Q: What are the target and the starting binder?

A: The target is a MIP18 family-like domain-containing protein: MAEEIQLIDALKQVIDPELMVNIVDLGLVYDIAQEEEGVVQVQMTLTSPACPAGPQIISQAKMALEGVEDVNEAKIELVMSPPWSPERMTDDARDQLGIF

The binder is an antibody Fv, numbered sequentially along each of its heavy and light chains: VH: DVQLQESGPSLVKPSQTLSLTCSVTGDSSTSLFWSWIRKFPGNRLEYMGFVSIIETTFYNPSLKSRISITRDTSKNQYYLDLNSVTTEDTATYYCANGNFDYWGQGTLVTVSA VL: DIVLTQSPATLSVTPGNSVSLSCRASQSVDEFLHWYQQKSHESPRLLIKYASQSASGIPSRFSGSGSGTDFTLSINSVETEDFGMYFCQQGDYDSLTFGGGTKLEIK

The two are predicted to dock like this:
């Protein structure tokens, strides 16, 4: 099984191209679970249905996780509960975006 | 809340530039994108594009050579410019925040000689 | 471009009955399909995100299903305030499109 920090670090490689902030610091990743046979389940959200980067972000998250040693398959589930809000962002993301 | 209101000309001549303003009032701290959408006669909707709070943009490819979306942070205003209009650009134009929770009431723009 | 075809164009229903509205994509959009309502003289309202997830504050009688190319918006026990236009929308860098709409009207 991969270490959770390795999975989080992989997901930090995924950048929202409209905001230029990684998806972990944006607060888009809600849950990471590991199953048997190297399967990783991720629950995540997106900031807007009007954001055309959604499919790209999901694809890149899947590829980043599948690049981690001991990960054979990553399954991304889009969830909308709880709703994403700016309060979910880290302080670093807020500073980058100029939100206080 | 956030309140949005579109403003600009209601009549534009063919070949001119259509310029609209979206004025935003209230607490907009939860919005990262500001979008323009239009509704044609016959109830067909078209997403036109957005500008983000860091000024990245997305434009519908069908409009890419003609559209510009910009902002003025000091006025909390967002602008749509659509160049070289034709009668096919006659529509009701809406601005909205990025998660579509808040919309302006829309402004009808007629393109006619 | 991805074309979204909505059917029927007009759907007449007696309040209290249930209906289903169809949206078909010309190629797969996976789960990136959203539903909007627009009543007369109002701005559009987001109902369903990502095929099946309710937007905030949407009554439970609205639900969505489907993935890939075939999507359905269901309204159980239609109420009088539900009459109006319904649009599906998909989003991708190459194409961000709405369907042509279904008008829901009182029978």
């Amino acid at each position: 099984m991969a270490e959770e920090i390795q999975l989080i670090d992989a997901l930090k490689q995924v950048i929202d191209p409209e905001l230029m902030v990684n998806i972990v610091d944006l607060g888009l990743v809600y849950d990471i679970a590991q199953e048997e046979e190297g399967v990783v389940q991720v629950q995540m959200t997106l900031t807007s249905p009007a954001c055309p980067a959604g499919p790209q972000i999901i694809s890149q998250a899947k590829m980043a996780l599948e690049g981690v040693e001991d990960v054979n398959e990553a399954k991304i589930e889009l969830v909308m509960s709880p709703p994403w809000s700016p309060e979910r962002m880290t302080d670093d993301a807020r500073d980058q975006l100029g939100i206080f | 809340d956030v309140q949005l209101q579109e403003s600009g000309p209601s009549l534009v001549k063919p070949s001119q530039t259509l310029s609209l303003t979206c004025s935003v009032t209230g607490d907009s701290s939860t919005s990262l994108f500001w979008s323009w959408i239009r509704k044609f006669p016959g109830n067909r909707l078209e997403y036109m594009g957005f500008v983000s709070i860091i000024e990245t943009t997305f434009y519908n490819p069908s409009l890419k050579s003609r559209i510009s979306i910009t902002r003025d942070t000091s006025k909390n205003q967002y602008y749509l410019d659509l160049n070289s209009v034709t009668t096919e650009d006659t529509a009701t134009y809406y601005c909205a925040n990025g998660n579509f929770d808040y919309w302006g009431q829309g402004t009808l723009v007629t393109v006619s000689a | 471009d991805i074309v979204l075809t909505q059917s029927p164009a007009t759907l007449s229903v007696t309040p209290g009955n249930s209906v289903s509205l169809s949206c078909r994509a010309s190629q797969s959009v996976d789960e990136f399909l959203h539903w909007y309502q627009q009543k007369s003289h109002e701005s559009p309202r987001l109902l369903i995100k990502y095929a099946s997830q309710s937007a905030s504050g949407i009554p439970s009688r609205f639900s969505g299903s489907g993935s890939g190319t075939d999507f359905t918006l269901s309204i159980n026990s239609v109420e009088t305030e539900d009459f109006g236009m319904y649009f599906c929308q998909q989003g991708d860098y190459d194409s961000l499109t709405f369907g042509g709409g279904t008008k829901l009207e009182i029978k």

Q: Where do they meet?

A: The site centres on two target loops, E18 to M20 and L46 to P52. Around them lie helical G54, P55 and I58, the stretch from L78 to M80, and W84, P86, L97 and I99. All structures and outcomes here are computed, and none has been checked by experiment.

Q: Light Y50, in CDR-L2, rests against target L46, P49, L78 and M80 and hydrogen-bonds to the S48 backbone. Would Y to R at position 50 change predicted binding?

A: Yes, it is predicted to be far weaker than for the starting design, which remains the incumbent. No reliable bound arrangement emerges. A flexible, charged side chain probably suits this largely nonpolar patch poorly.

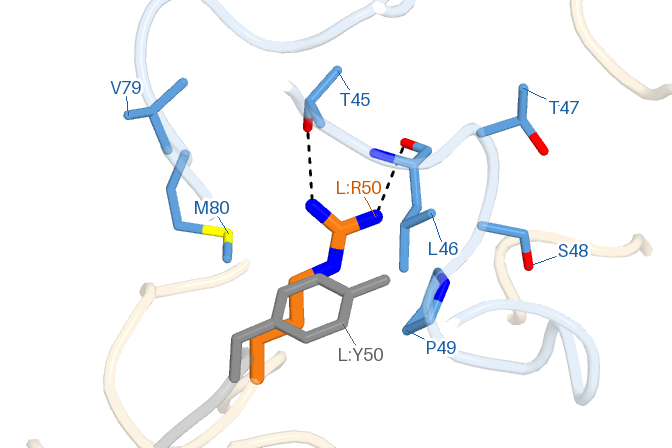
Light Y to R at position 50 near target L46, S48, P49 and M80, with the old side chain gray, the new one orange and target residues blue. Each close-up shows one of several predicted models, with close polar atoms joined by dashes; some don't hold up in repeat predictions, and the text doesn't count them.

Q: Light F32, in CDR-L1, covers target G54, P55, I58 and L78. Suppose F to V at position 32 were introduced. What would happen to binding?

A: It would probably weaken greatly, and the candidate is dropped. Its placement on the target is uncertain, but valine is presumably too short to span the surface the ring covers.

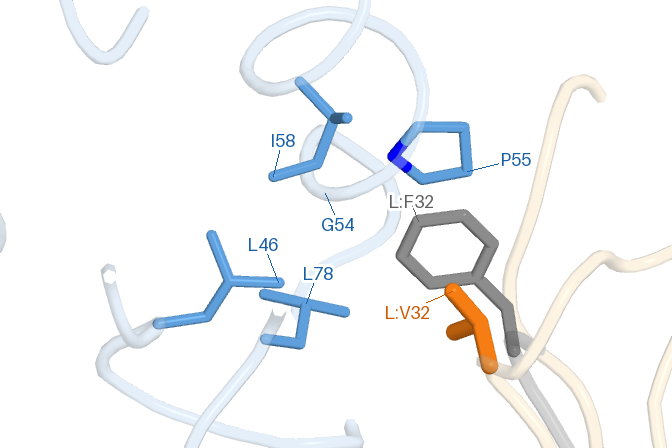
Light F to V at position 32, overlaid on the earlier pose, near target G54, P55, I58 and L78.

Q: Suppose Y to N at light position 50 were present, replacing the ring beside target L46, P49, L78 and M80. Would this be a poorer binder?

A: Yes, a far poorer one in the prediction, again without a dependable pose. Asparagine can form hydrogen bonds, but likely lacks the reach and nonpolar area of tyrosine.

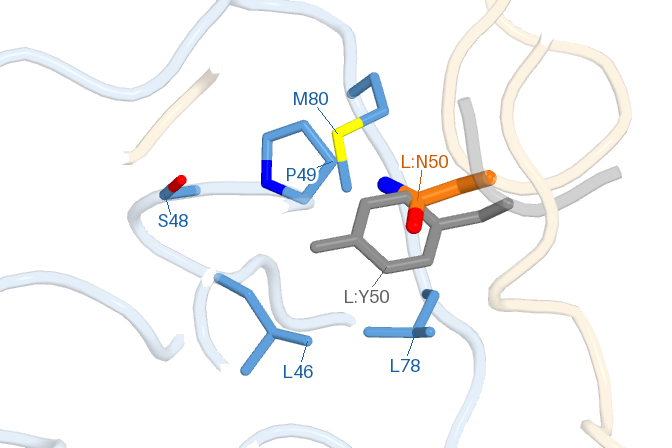
Light Y to N at position 50, overlaid on the earlier pose, near target L46, S48, P49, L78 and M80.

Q: Light Q53, in CDR-L2, hydrogen-bonds to the target L78 backbone and touches M80. Is Q to F at position 53 tolerated without loss of affinity?

A: Yes, and predicted affinity even improves, making this candidate the incumbent. The phenylalanine lies against target V79 and M80, while light F32 loses touch with I58. Covering these hydrophobic residues seems to be worth more than the hydrogen bond given up.

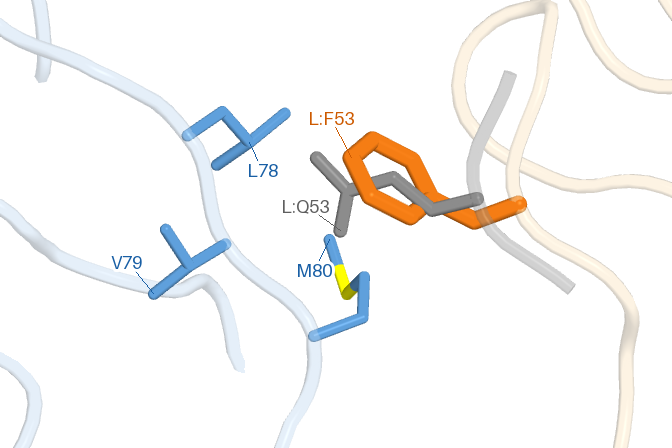
Light Q to F at position 53, with target L78, V79 and M80.

Q: Light Y50 still has its four nonpolar partners and its bond to target S48. Is Y to H at position 50 favourable or unfavourable?

A: Strongly unfavourable, by prediction, so tyrosine stays. Histidine keeps target P49, L78 and M80 but loses L46 and the hydrogen bond, and heavy F33 parts from S48. An aromatic ring alone is apparently not enough; tyrosine's size and hydroxyl may both matter.

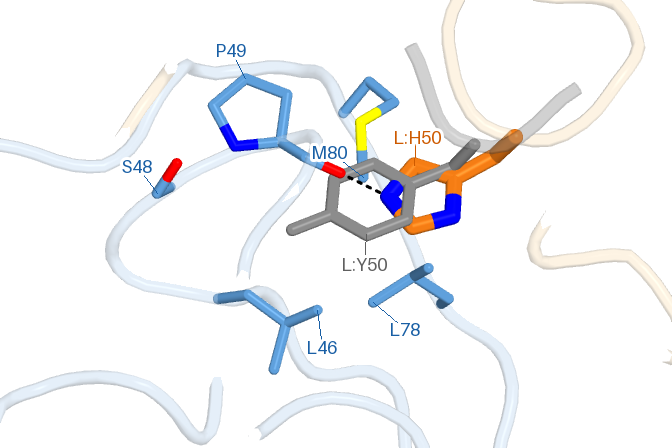
Light Y to H at position 50, with target L46, S48, P49, L78 and M80.

Q: With light F53 now in place, would Y to R at light position 50, removing those same tyrosine contacts, leave binding any different from the incumbent's?

A: Yes, it is expected to be far weaker, and no trustworthy pose is found. The nearby phenylalanine does not appear to compensate for the missing tyrosine.

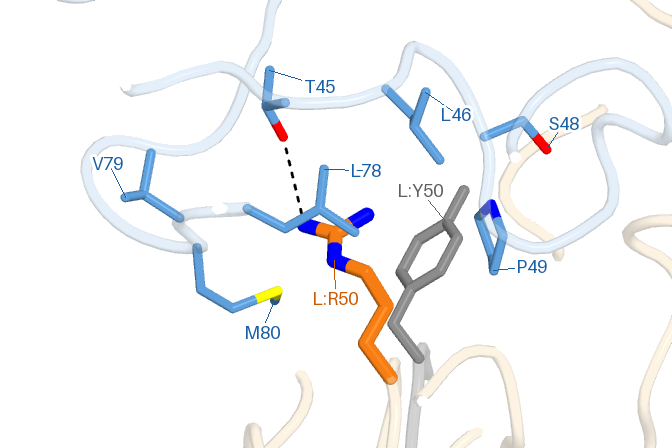
Light Y to R at position 50, with target L46, S48, P49, L78, V79 and M80.

Q: Light K49, a framework residue, leans on target M80. What would happen with K to W at position 49?

A: Probably little change at all, so lysine is kept. Tryptophan touches target S48, P49 and M80, and light F32 regains I58. However, light H34 and Y50 lose their hydrogen bonds to the P49 and S48 backbones, so the gains and losses may cancel.

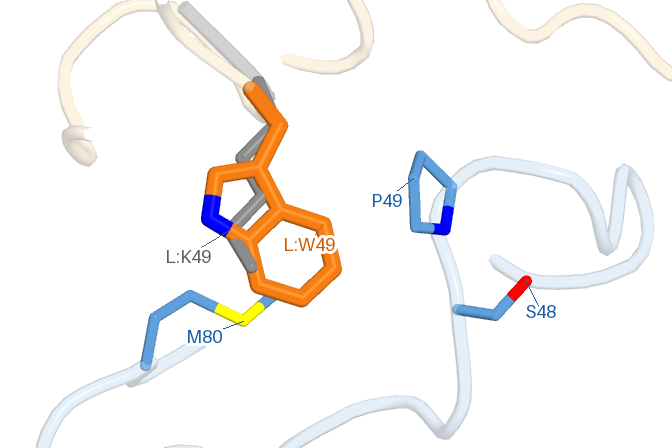
Light K to W at position 49, with target S48, P49 and M80.

Q: Heavy N99, in CDR-H3, only grazes target T47, S48 and P49. Would N to Q at position 99 make a poorer binder?

A: No, it is predicted to be about as good as before, and the incumbent stands. The longer glutamine hydrogen-bonds to the T47 backbone. That bond may do little more than replace one to water.

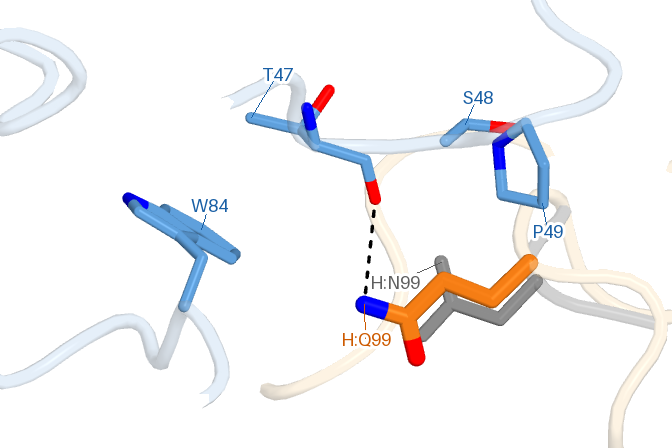
Heavy N to Q at position 99, with target T47, S48, P49 and W84.

Q: In the incumbent, light F32 rests on target G54 and P55. Is F to V at position 32 tolerated in this setting?

A: No, predicted affinity is lost, plainly though less drastically than before. Valine keeps only P55. Heavy G98 gains a backbone hydrogen bond with target A50, but light H34 and Y50 both lose their interactions with P49. The large ring, which is retained, may help seat its neighbours as well as cover the helix.

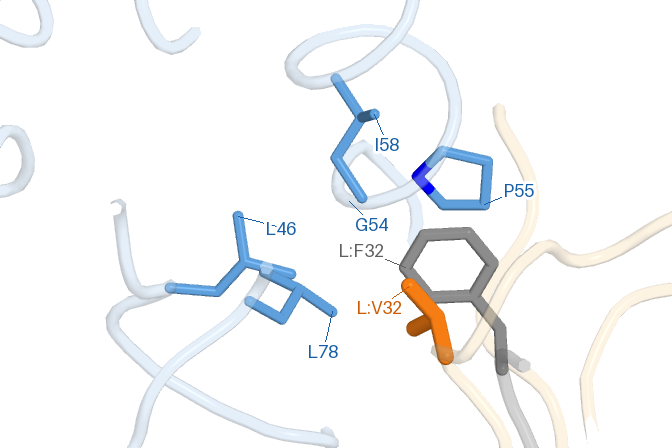
Light F to V at position 32, with target L46, G54, P55, I58 and L78.

Q: Heavy T56, in CDR-H2, hydrogen-bonds to the target E18 backbone. Is T to I at position 56 favourable or unfavourable?

A: Neither; it looks neutral in the prediction and is not adopted. Isoleucine has no hydroxyl for that bond, but packs against E18 and M20, which seems an even trade.

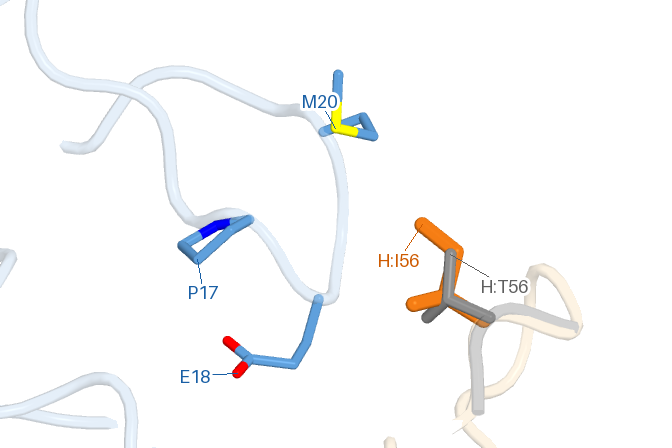
Heavy T to I at position 56, with target P17, E18 and M20.

Q: Heavy L32, in CDR-H1, nestles against target L19, T47 and W84. Would L to S at position 32 make any difference?

A: Yes, modelled binding is far weaker, with no convincing pose, so leucine stays. Small, polar serine would likely leave a gap beside the hydrophobic L19 and W84.

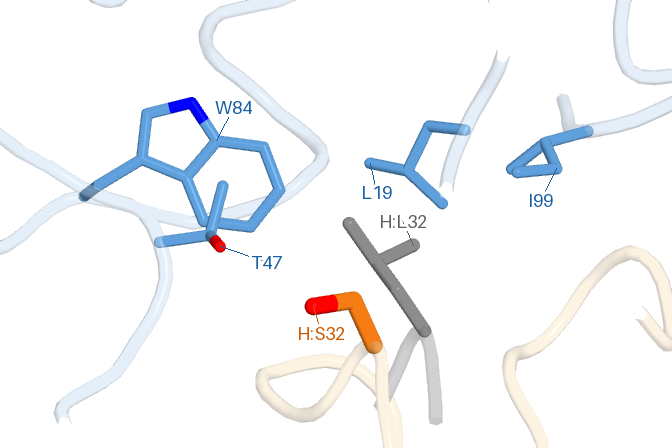
Heavy L to S at position 32, with target L19, T47, W84 and I99.

Q: Light D92, in CDR-L3, just brushes target P52. Suppose D to W at position 92 were introduced. What would follow?

A: Binding would likely improve, and this candidate becomes the incumbent. Tryptophan settles on target P55 and light F32 picks up L46, although heavy I53 loses L97. Aromatic rings pack well against proline, which plausibly makes better use of this position than a carboxylate does.

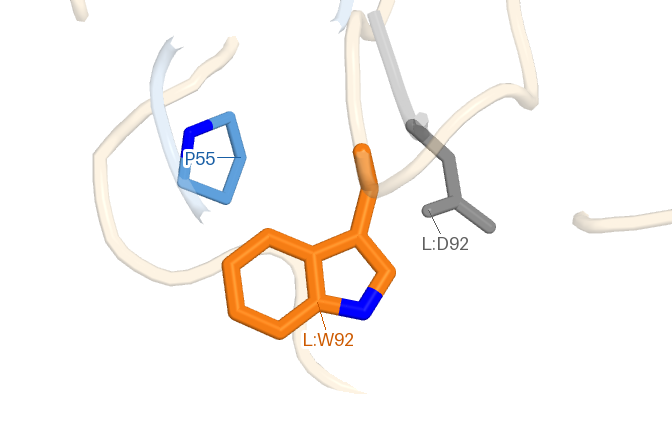
Light D to W at position 92, with target P55.

Q: Heavy F33, in CDR-H1, contacts target E18, L19 and S48. With F to Y at position 33, would the binder be poorer?

A: No, about as good as before by prediction, and phenylalanine is kept. Tyrosine preserves all three contacts and adds target C51, while heavy I53 recovers L97. The shared ring probably does the useful work.

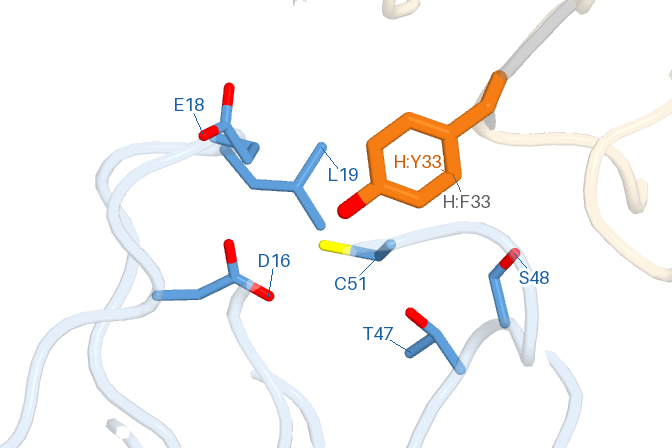
Heavy F to Y at position 33, with target E18, L19, S48 and C51.

Q: Light D94, in CDR-L3, makes only glancing contact with target P52. Is D to N at position 94 tolerated?

A: Yes, with predicted affinity essentially unchanged, so the incumbent holds. Asparagine is just as loosely engaged with P52, and heavy I53 again reaches L97. The charge at this peripheral position seems to matter little.

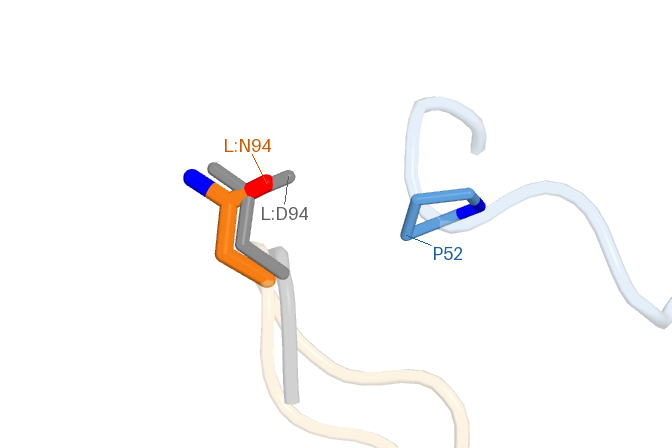
Light D to N at position 94, with target P52.

Q: Light Y93, also in CDR-L3, now packs against target P55 and Q56 and hydrogen-bonds to the P55 backbone. Is Y to D at position 93 favourable or unfavourable?

A: Favourable, according to the prediction, and this becomes the incumbent. Yet aspartate makes no consistent contact with the target, so the contacts do not explain the gain. Perhaps the tyrosine crowds light W92, which also uses P55, but that is conjecture.

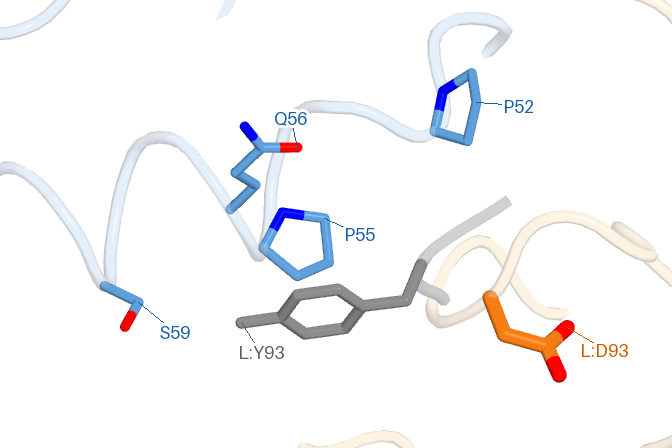
Light Y to D at position 93, with target P52, P55, Q56 and S59.

Q: Heavy S29, in CDR-H1, lightly skims target P86 and I99. Would S to G at position 29 alter binding?

A: No, essentially no difference is predicted, and serine stays. Glycine retains a faint contact with I99. The serine side chain presumably contributes little at this edge.

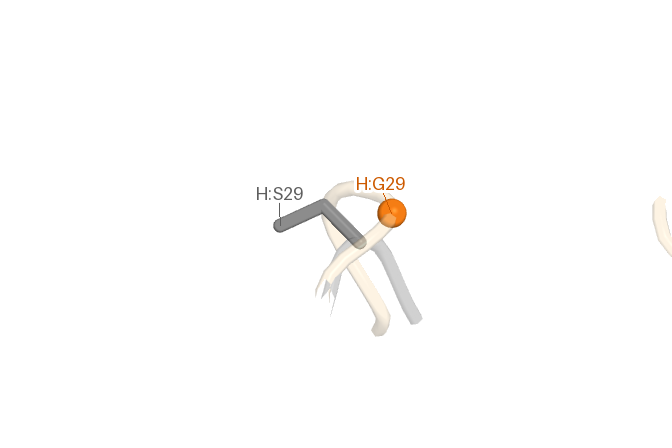
Heavy S to G at position 29, with no target residue close enough to be drawn.

Q: Which design is best overall?

A: The one carrying three light-chain substitutions: Q to F at position 53, D to W at position 92 and Y to D at position 93. It has a confidently modelled interface and is predicted to bind far better than the starting design.

Its sequence is: VH: DVQLQESGPSLVKPSQTLSLTCSVTGDSSTSLFWSWIRKFPGNRLEYMGFVSIIETTFYNPSLKSRISITRDTSKNQYYLDLNSVTTEDTATYYCANGNFDYWGQGTLVTVSA VL: DIVLTQSPATLSVTPGNSVSLSCRASQSVDEFLHWYQQKSHESPRLLIKYASFSASGIPSRFSGSGSGTDFTLSINSVETEDFGMYFCQQGWDDSLTFGGGTKLEIK

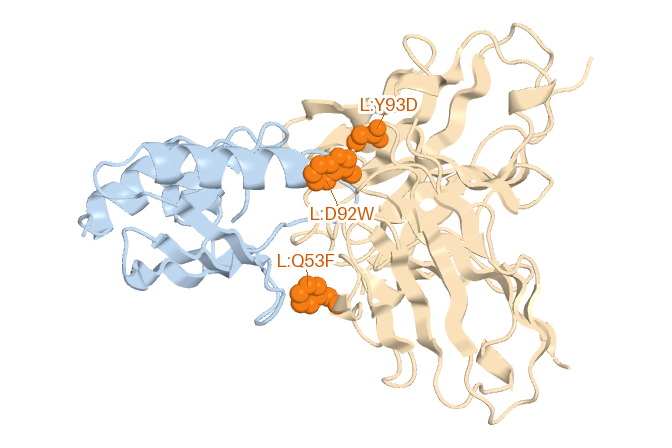
The whole final complex, with the target pale blue, the binder pale orange and the side chains that differ from the start as orange spheres.

Q: What does this target want from a binder?

A: The predictions favour large nonpolar side chains over its prolines and hydrophobic patches. Three positions appear to carry the interface: tyrosine at light 50, spanning target L46, P49, L78 and M80 while bonding to the S48 backbone; phenylalanine at light 32, over G54 and P55; and leucine at heavy 32, against L19 and W84. Aromatic rings at light 53, by target M80, and light 92, on P55, add to this, while light 93 fares better as aspartate than as tyrosine.

The final model also has heavy S52 and T56 bonding to the target E18 backbone, and heavy G98 to that of S48. Heavy 29, 33, 56 and 99 and light 49 and 94 accept the substitutions tried without clear predicted benefit. The predictions argue against shrinking the three main side chains or making them more polar, and against assuming that an extra contact or hydrogen bond is itself a gain.